Researcher: An arginine on a strand of the target, the ribonuclease P protein component, meets a pair of aspartates from a helical minibinder.

The target sequence is: MLSAANRLRRPEDFQFAFRSGLRSANRYVVVHVVKGEPQAGPRVGFTVSKKVGNAVVRNKVRRRLRHIMRDHLDVGAELVVVRALPAAAEASYEELTRAVVVQLERAGVTRG

The starting binder is: QRRRRRRLAERVLRIVRERRLSEDDAMNLAIRAFYDEFGPEYFDGGDERGRRRARRAAEFDELLDEFIDAFYELFQRLRRRQ

Structure prediction before any mutation:
């Protein structure tokens, strides 16, 4: 779904985003952003609260977040980490999309 | 540790009440405050081994989820009394 250039893989990169990133949240998600203008767009990672559900439910939520971020890669960010909070299990796809987009806007990285 | 989290939730809730913050703004403030208060203890070990790093990240995540649940319940009680 996301190209290799847009995948955040390294644990130390996740930690850096958590430690040093700008963060914005609502009931559904926490979004961590490290600002930047990389040539290939941001590296994007996902974590999902264990309270979201079992592995099947968590993987479904992770895939939905991945699809959402695939469509929002045109942002001024080097790193983006999206954490799904427990309430994300109950969110519609549209609610989750809006939640993520609003947090990117609050972080000041959206264009236009 | 539990007492610190409770005091943080109480501080944030006072601001939420005084400024009459929306749910989105209240959750944003609470979650950001939690990361500011507790993040340094869990994310400042740059040279930690991967297993220890993973364990500390999991510990942080559990505490965060507990805090969010507790704070949201308090926020809903506040909203019902306004």
């Amino acid at each position: 779904m996301l190209s290799a250039a847009n995948r955040l893989r390294r644990p130390e990169d996740f930690q850096f985003a958590f430690r040093s990133g700008l963060r914005s949240a609502n009931r559904y998600v926490v979004v961590h952003v490290v600002k930047g203008e990389p040539q290939a767009g941001p590296r994007v990672g996902f974590t999902v609260s264990k309270k979201v559900g079992n592995a099947v439910v968590r993987n479904k939520v992770r895939r939905r977040l991945r699809h959402i971020m695939r469509d929002h890669l045109d942002v001024g960010a080097e790193l983006v980490v999206v954490r799904a909070l427990p309430a994300a299990a109950e969110a519609s796809y549209e609610e989750l999309t809006r939640a993520v987009v609003v947090q990117l806007e609050r972080a000041g990285v959206t264009r236009g | 540790q539990r007492r610190r989290r409770r005091r943080l939730a109480e501080r944030v809730l006072r601001i939420v009440r005084e400024r009459r913050l929306s749910e989105d703004d209240a959750m944003n403030l609470a979650i950001r405050a939690f990361y500011d208060e507790f993040g340094p203890e869990y994310f400042d070990g740059g040279d930690e081994r991967g297993r220890r790093r993973a364990r500390r990240a999991a510990e942080f995540d559990e505490l965060l989820d507990e805090f969010i649940d507790a704070f949201y319940e308090l926020f809903q009680r506040l909203r019902r009394r306004q």

How do they fit together?

Modeller: That arginine is the target's Arg83, paired with Asp61 and Asp65 on the binder's third helix. The binder's second helix lies across the target's strands and reaches its helical residues Phe18 and Arg19. All structures and binding outcomes here are computational estimates, not measurements. Each trial is compared with the working design, the best so far.

Researcher: Do Tyr35Arg and Arg53His together reduce the binder's affinity?

Modeller: Yes, predicted affinity falls sharply. Tyr35, on helix 2, rests against the target's Arg23, Val30 and His32 and hydrogen-bonds to that histidine, while Arg53, on helix 3, touches target Gln15. The variant cannot be placed reliably. Swapping an aromatic ring for a positive charge beside Arg23 may be costly, but neither replacement is isolated.

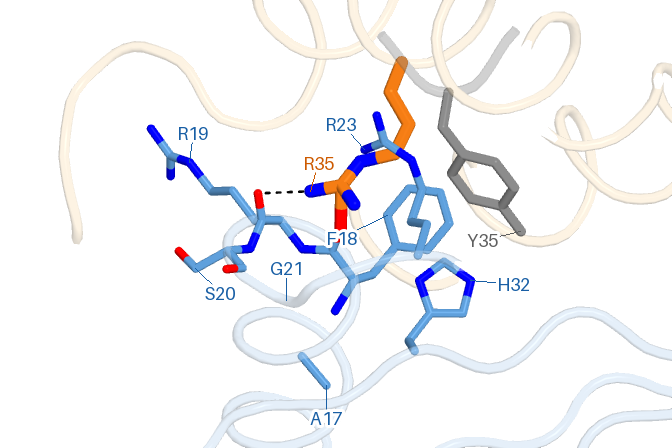
Tyr35Arg near target Phe18, Arg23 and His32, with the old side chain gray, the new one orange and target residues blue. The close-ups each come from a single predicted structure, whose polar contacts are dashed; the discussion ignores those that don't recur across predictions.

Researcher: Following Arg53Val alone, how does the binder compare with the working design?

Modeller: It is predicted to bind worse. Valine still touches target Gln15, so that contact does not explain the drop. Arginine's reach or charge may matter.

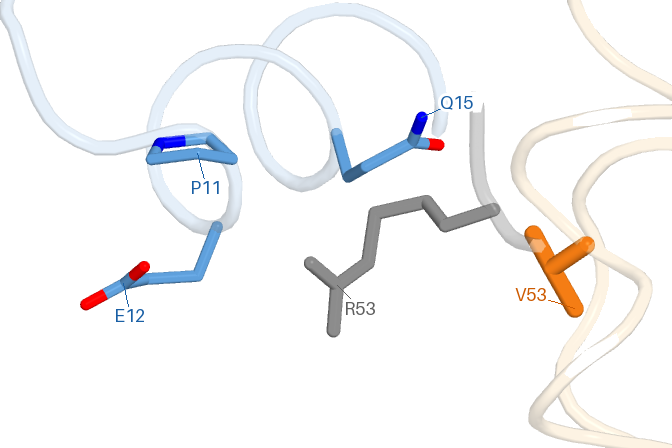
Arg53Val beside target Pro11, Glu12 and Gln15.

Researcher: Suppose Glu23Gln goes into helix 2. What happens to binding?

Modeller: Predicted binding decreases. Both side chains only graze target Arg27, so the contacts reveal little. Removing a negative charge might weaken a longer-range attraction to that arginine.

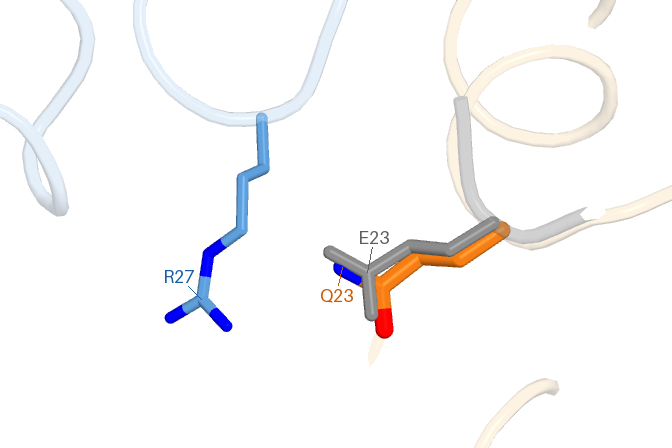
Glu23Gln near target Arg27.

Researcher: Does binding survive Phe43Ile intact?

Modeller: No, it is expected to weaken. Phe43, on helix 2, lies against the target's Phe18 and Arg19, with a backbone hydrogen bond to the latter. Isoleucine keeps only the Phe18 contact, suggesting that a shorter, branched side chain cannot cover this patch as the ring does.

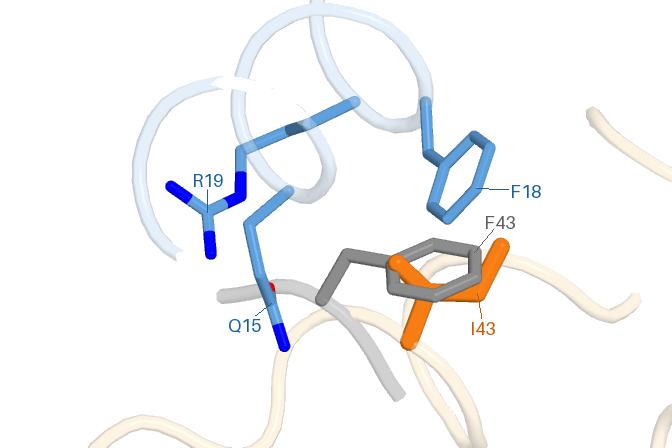
Phe43Ile with target Gln15, Phe18 and Arg19.

Researcher: Can you tell me whether Ala57Asn damages the interface?

Modeller: It likely benefits binding, according to the prediction. Alanine at this helix 3 position makes no lasting target contact, whereas asparagine hydrogen-bonds to target Gln15. Its amide probably helps by reaching a polar partner that a methyl group cannot use. Asn57 joins the working design.

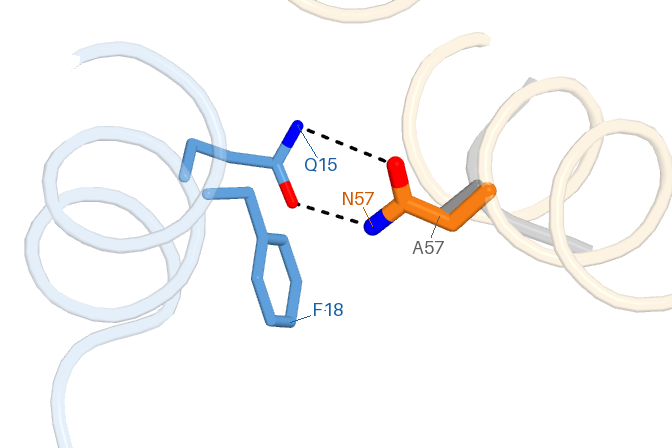
Ala57Asn beside target Gln15 and Phe18.

Researcher: Do Met27Phe and Phe43Leu leave binding intact?

Modeller: No, they impair modelled binding. At position 27 on helix 2, phenylalanine touches target Asn26 and Arg27, as methionine does. Leu43 keeps target Phe18 but loses Arg19, and its backbone hydrogen bond moves to target Gln15. That echoes the isoleucine result, although either replacement could contribute.

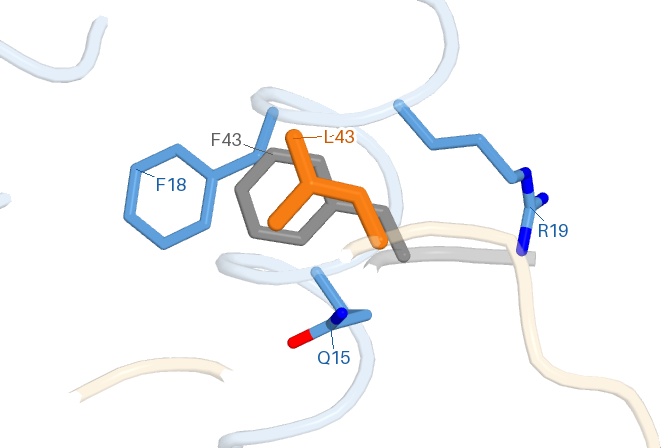
Phe43Leu with target Gln15, Phe18 and Arg19.

Researcher: Does Arg32Asn reduce affinity?

Modeller: No, predicted affinity seems steady. Arg32, on helix 2, leans on target Arg23 and hydrogen-bonds to its backbone. Asparagine also hydrogen-bonds to Arg23, which may suffice. Binder Tyr35 loses its bond to target His32 without an evident net cost. With no gain, the replacement is not kept.

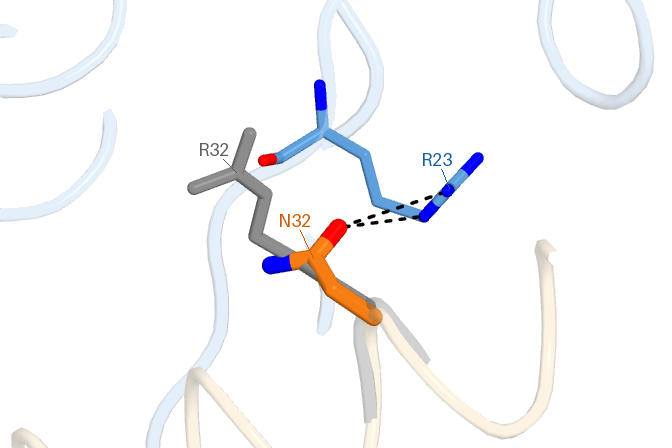
Arg32Asn beside target Arg23.

Researcher: After Ala58Glu, how does the binder compare?

Modeller: It is predicted to bind comparably. Alanine here on helix 3 has no steady partner, while glutamate meets target Lys50 and forms a salt bridge. The cost of drawing both charges away from water may cancel their attraction. Ala58 stays.

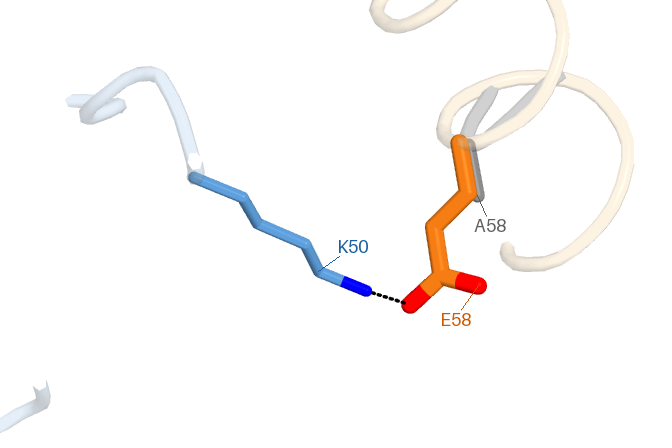
Ala58Glu beside target Lys50.

Researcher: What happens with Met27Phe and Asp61Ala together?

Modeller: Computed binding decreases greatly. Phe27 again retains target Asn26 and Arg27. Ala61 gives up aspartate's packing and salt bridge with target Arg83, making only a backbone hydrogen bond, and binder Arg32 parts from target Arg23. The missing charge pair is a plausible cause, though this trial does not separate the replacements.

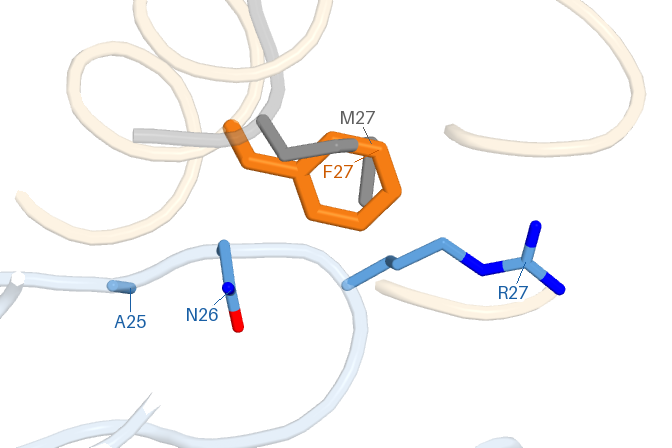
Met27Phe with target Ala25, Asn26 and Arg27.

Researcher: Does binding come through Arg53Ile intact?

Modeller: No, it weakens in the prediction. Isoleucine touches target Pro11 and Glu12 as well as Gln15, but binder Asn57 loses its hydrogen bond to Gln15. Taken with valine, this suggests that a long, charged side chain suits this largely polar patch better than a branched hydrophobic one.

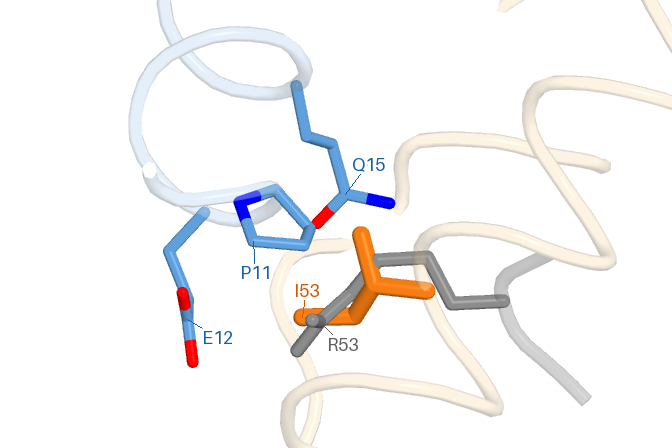
Arg53Ile beside target Pro11, Glu12 and Gln15.

Researcher: Would Leu64Tyr with Tyr72Glu damage the interface?

Modeller: Yes, predicted binding suffers badly. On helix 3, Leu64 only brushes target Arg83, and Tyr72 lies against target Arg27. No dependable arrangement emerges for the variant, so its contacts are unknown. Crowding at position 64 and loss of the ring at 72 are both possible causes.

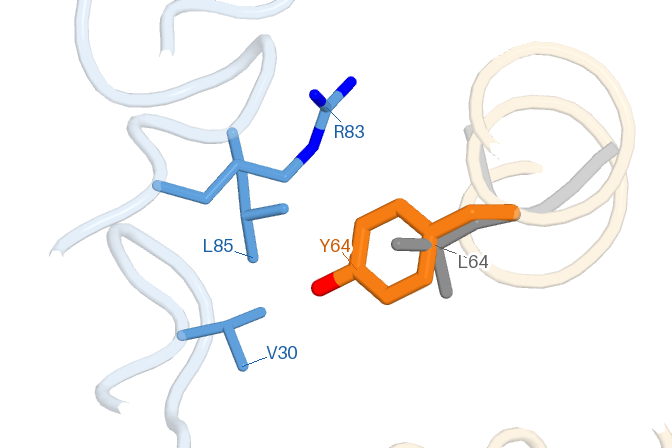
Leu64Tyr, with the variant laid onto the earlier design's pose, near target Val30, Arg83 and Leu85.

Researcher: Does Tyr42Phe leave binding intact?

Modeller: Yes, modelled binding is essentially untouched. Tyr42, on helix 2, scarcely reaches target Gln15, and phenylalanine has no persistent contact. The hydroxyl appears to add little, and the working design stays as it is.

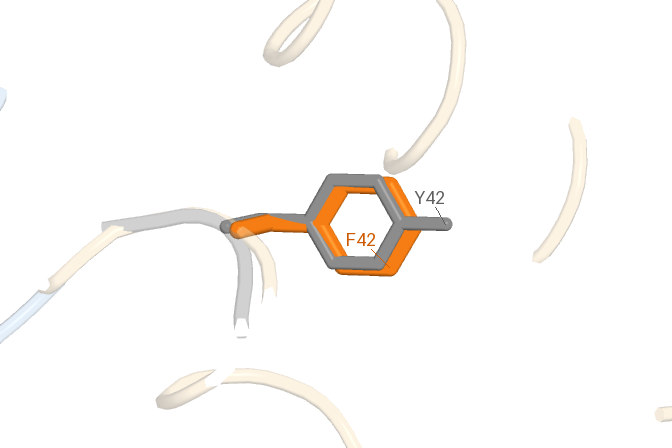
Tyr42Phe, with no target residue close enough to be drawn.

Researcher: Do Asp36Glu and Glu66Arg lower affinity?

Modeller: No, computed affinity seems steady. The longer glutamate at position 36, on helix 2, loses aspartate's salt bridge to target Arg23. Position 66, on helix 3, only skims target Lys51 with either charge. Both positions look peripheral, and neither replacement is carried forward.

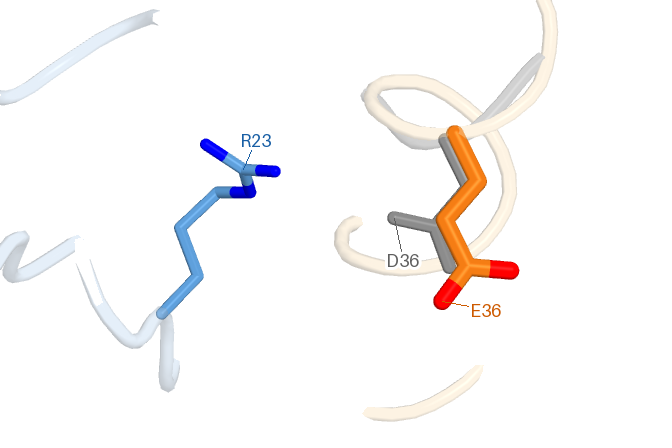
Asp36Glu near target Arg23.

Researcher: Following Asp36Ala and Leu74Glu, how does binding compare?

Modeller: It is predicted to be about the same, so neither is kept. Alanine also gives up the bridge to target Arg23, and position 74, on helix 3, has no steady target contact before or after. Binder Tyr35 again loses its hydrogen bond to target His32, suggesting that both polar links are dispensable.

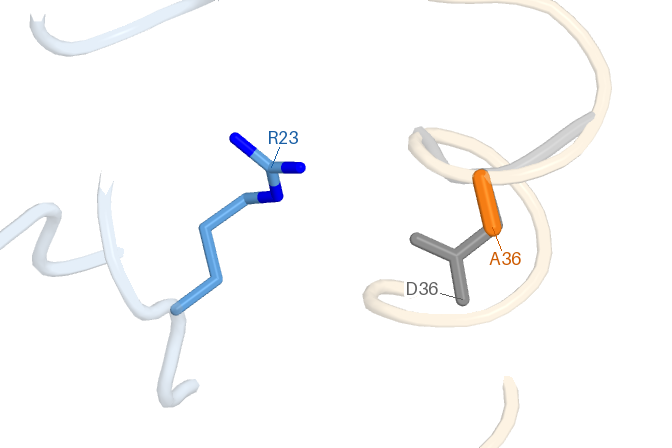
Asp36Ala near target Arg23.

Researcher: If Asp25Ser and Asp36Glu go in together, what happens?

Modeller: Predicted binding stays put. Asp25, on helix 2, forms a salt bridge with target Arg106, which serine hardly reaches, and Glu36 again lacks the bridge to target Arg23. Even losing both charge pairs seems tolerable with these polar substitutes. The working design is unchanged.

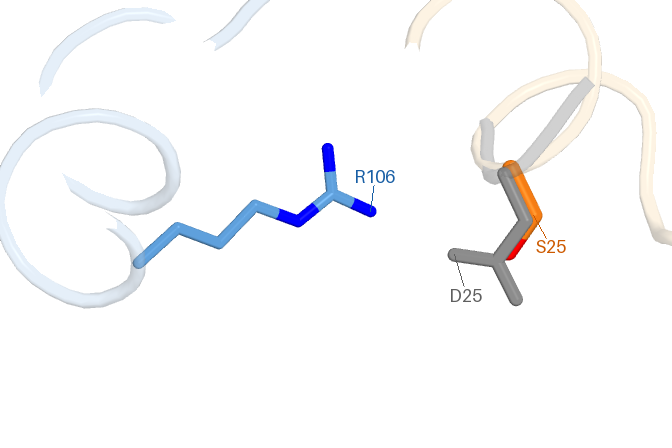
Asp25Ser near target Arg106.

Researcher: Does binding survive Glu66Ala?

Modeller: Yes, it is expected to remain intact. Glutamate and alanine alike sit at the fringe of target Lys51, and binder Leu64 gains contact with target Arg83 without evident benefit. Charge at position 66 seems to matter little, and Glu66 stays.

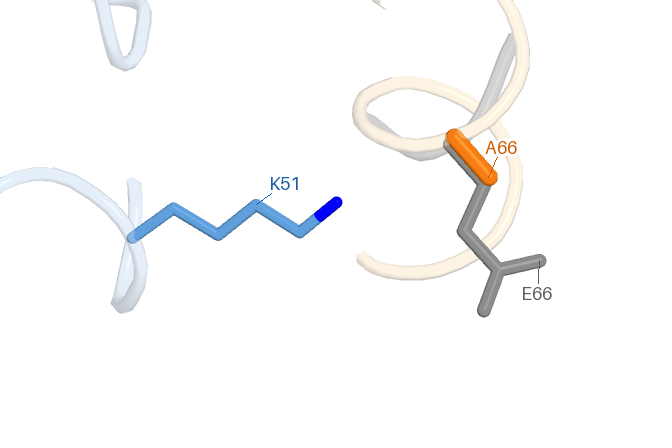
Glu66Ala near target Lys51.

Researcher: Can you say whether Met27Phe with Asp65Ser harms the interface?

Modeller: Yes, binding is predicted to suffer greatly. Phe27 keeps methionine's partners. Ser65 preserves aspartate's hydrogen bond to target Ser49 and its contacts with target Lys51 and Pro86, but loses the Arg83 salt bridge. Binder Asp61 also stops packing against Arg83, and binder Arg32 leaves target Arg23. The lost charge may be responsible, but Met27Phe is never tried alone.

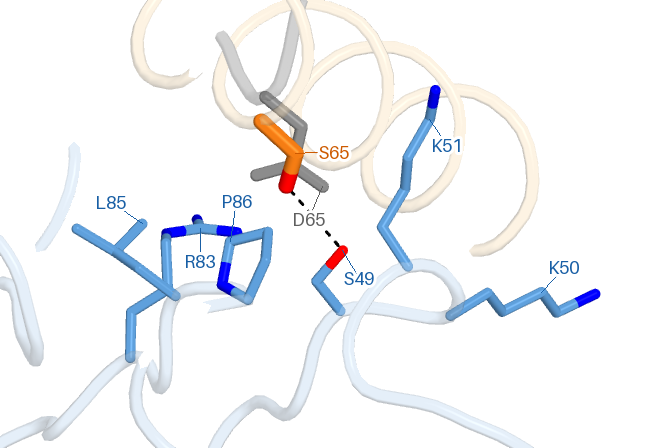
Asp65Ser among target Ser49, Lys51, Arg83 and Pro86.

Researcher: Does Asp25Leu leave binding intact?

Modeller: No, it severely impairs predicted binding. The salt bridge to target Arg106 disappears, as does binder Asn28's contact with that arginine. Because the serine variant loses the same bridge without apparent harm, the likelier problem is leucine's hydrophobic bulk in a polar spot.

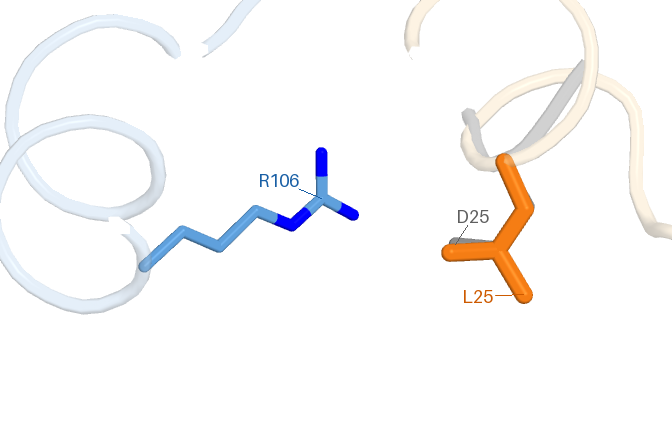
Asp25Leu near target Arg106.

Researcher: Do Ile68Val and Asp69Leu reduce affinity?

Modeller: No, predicted affinity seems to increase, and both helix 3 replacements are kept. The smaller Val68 retains isoleucine's contact with target Leu85. Leu69 trades a salt bridge with target Lys51 for packing against that lysine and target Pro86. The proline ring and lysine's hydrocarbon stem may suit leucine, but the gain belongs to the pair.

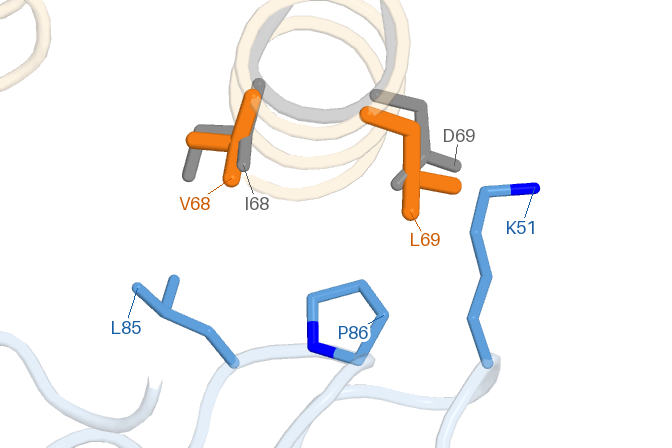
Asp69Leu and Ile68Val with target Lys51, Leu85 and Pro86.

Researcher: Which design is best overall?

Modeller: The one carrying Ala57Asn, Ile68Val and Asp69Leu. It is predicted to bind far better than the start, with a confidently modelled interface.

Its sequence is: QRRRRRRLAERVLRIVRERRLSEDDAMNLAIRAFYDEFGPEYFDGGDERGRRRARRNAEFDELLDEFVLAFYELFQRLRRRQ

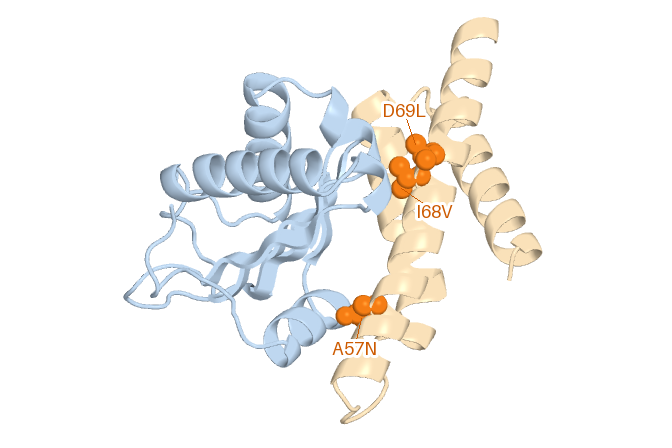
The whole final complex, with the target pale blue, the binder pale orange and side chains that differ from the start as orange spheres.

Researcher: What does this target want from a binder?

Modeller: The predictions favor aspartates at binder positions 61 and 65 facing target Arg83, and aromatic rings at 35, over the target's strands, and 72, against target Arg27. Those preferences all come from paired replacements. Single replacements support Phe43 against target Phe18 and Arg19, Arg53 and Asn57 beside target Gln15, and an acid at binder position 23. Position 25 appears to need a small polar side chain, while Val68 and Leu69 are favored together against the target's Leu85, Lys51 and Pro86.

They argue against branched hydrophobic side chains at binder positions 25, 43 and 53, and give no support to Phe27 or Tyr64 in the combinations tried. Salt bridges are best judged individually: designs that lose one to target Arg83 fare much worse in the predictions, whereas losing one to target Arg23 or adding one to target Lys50 changes little.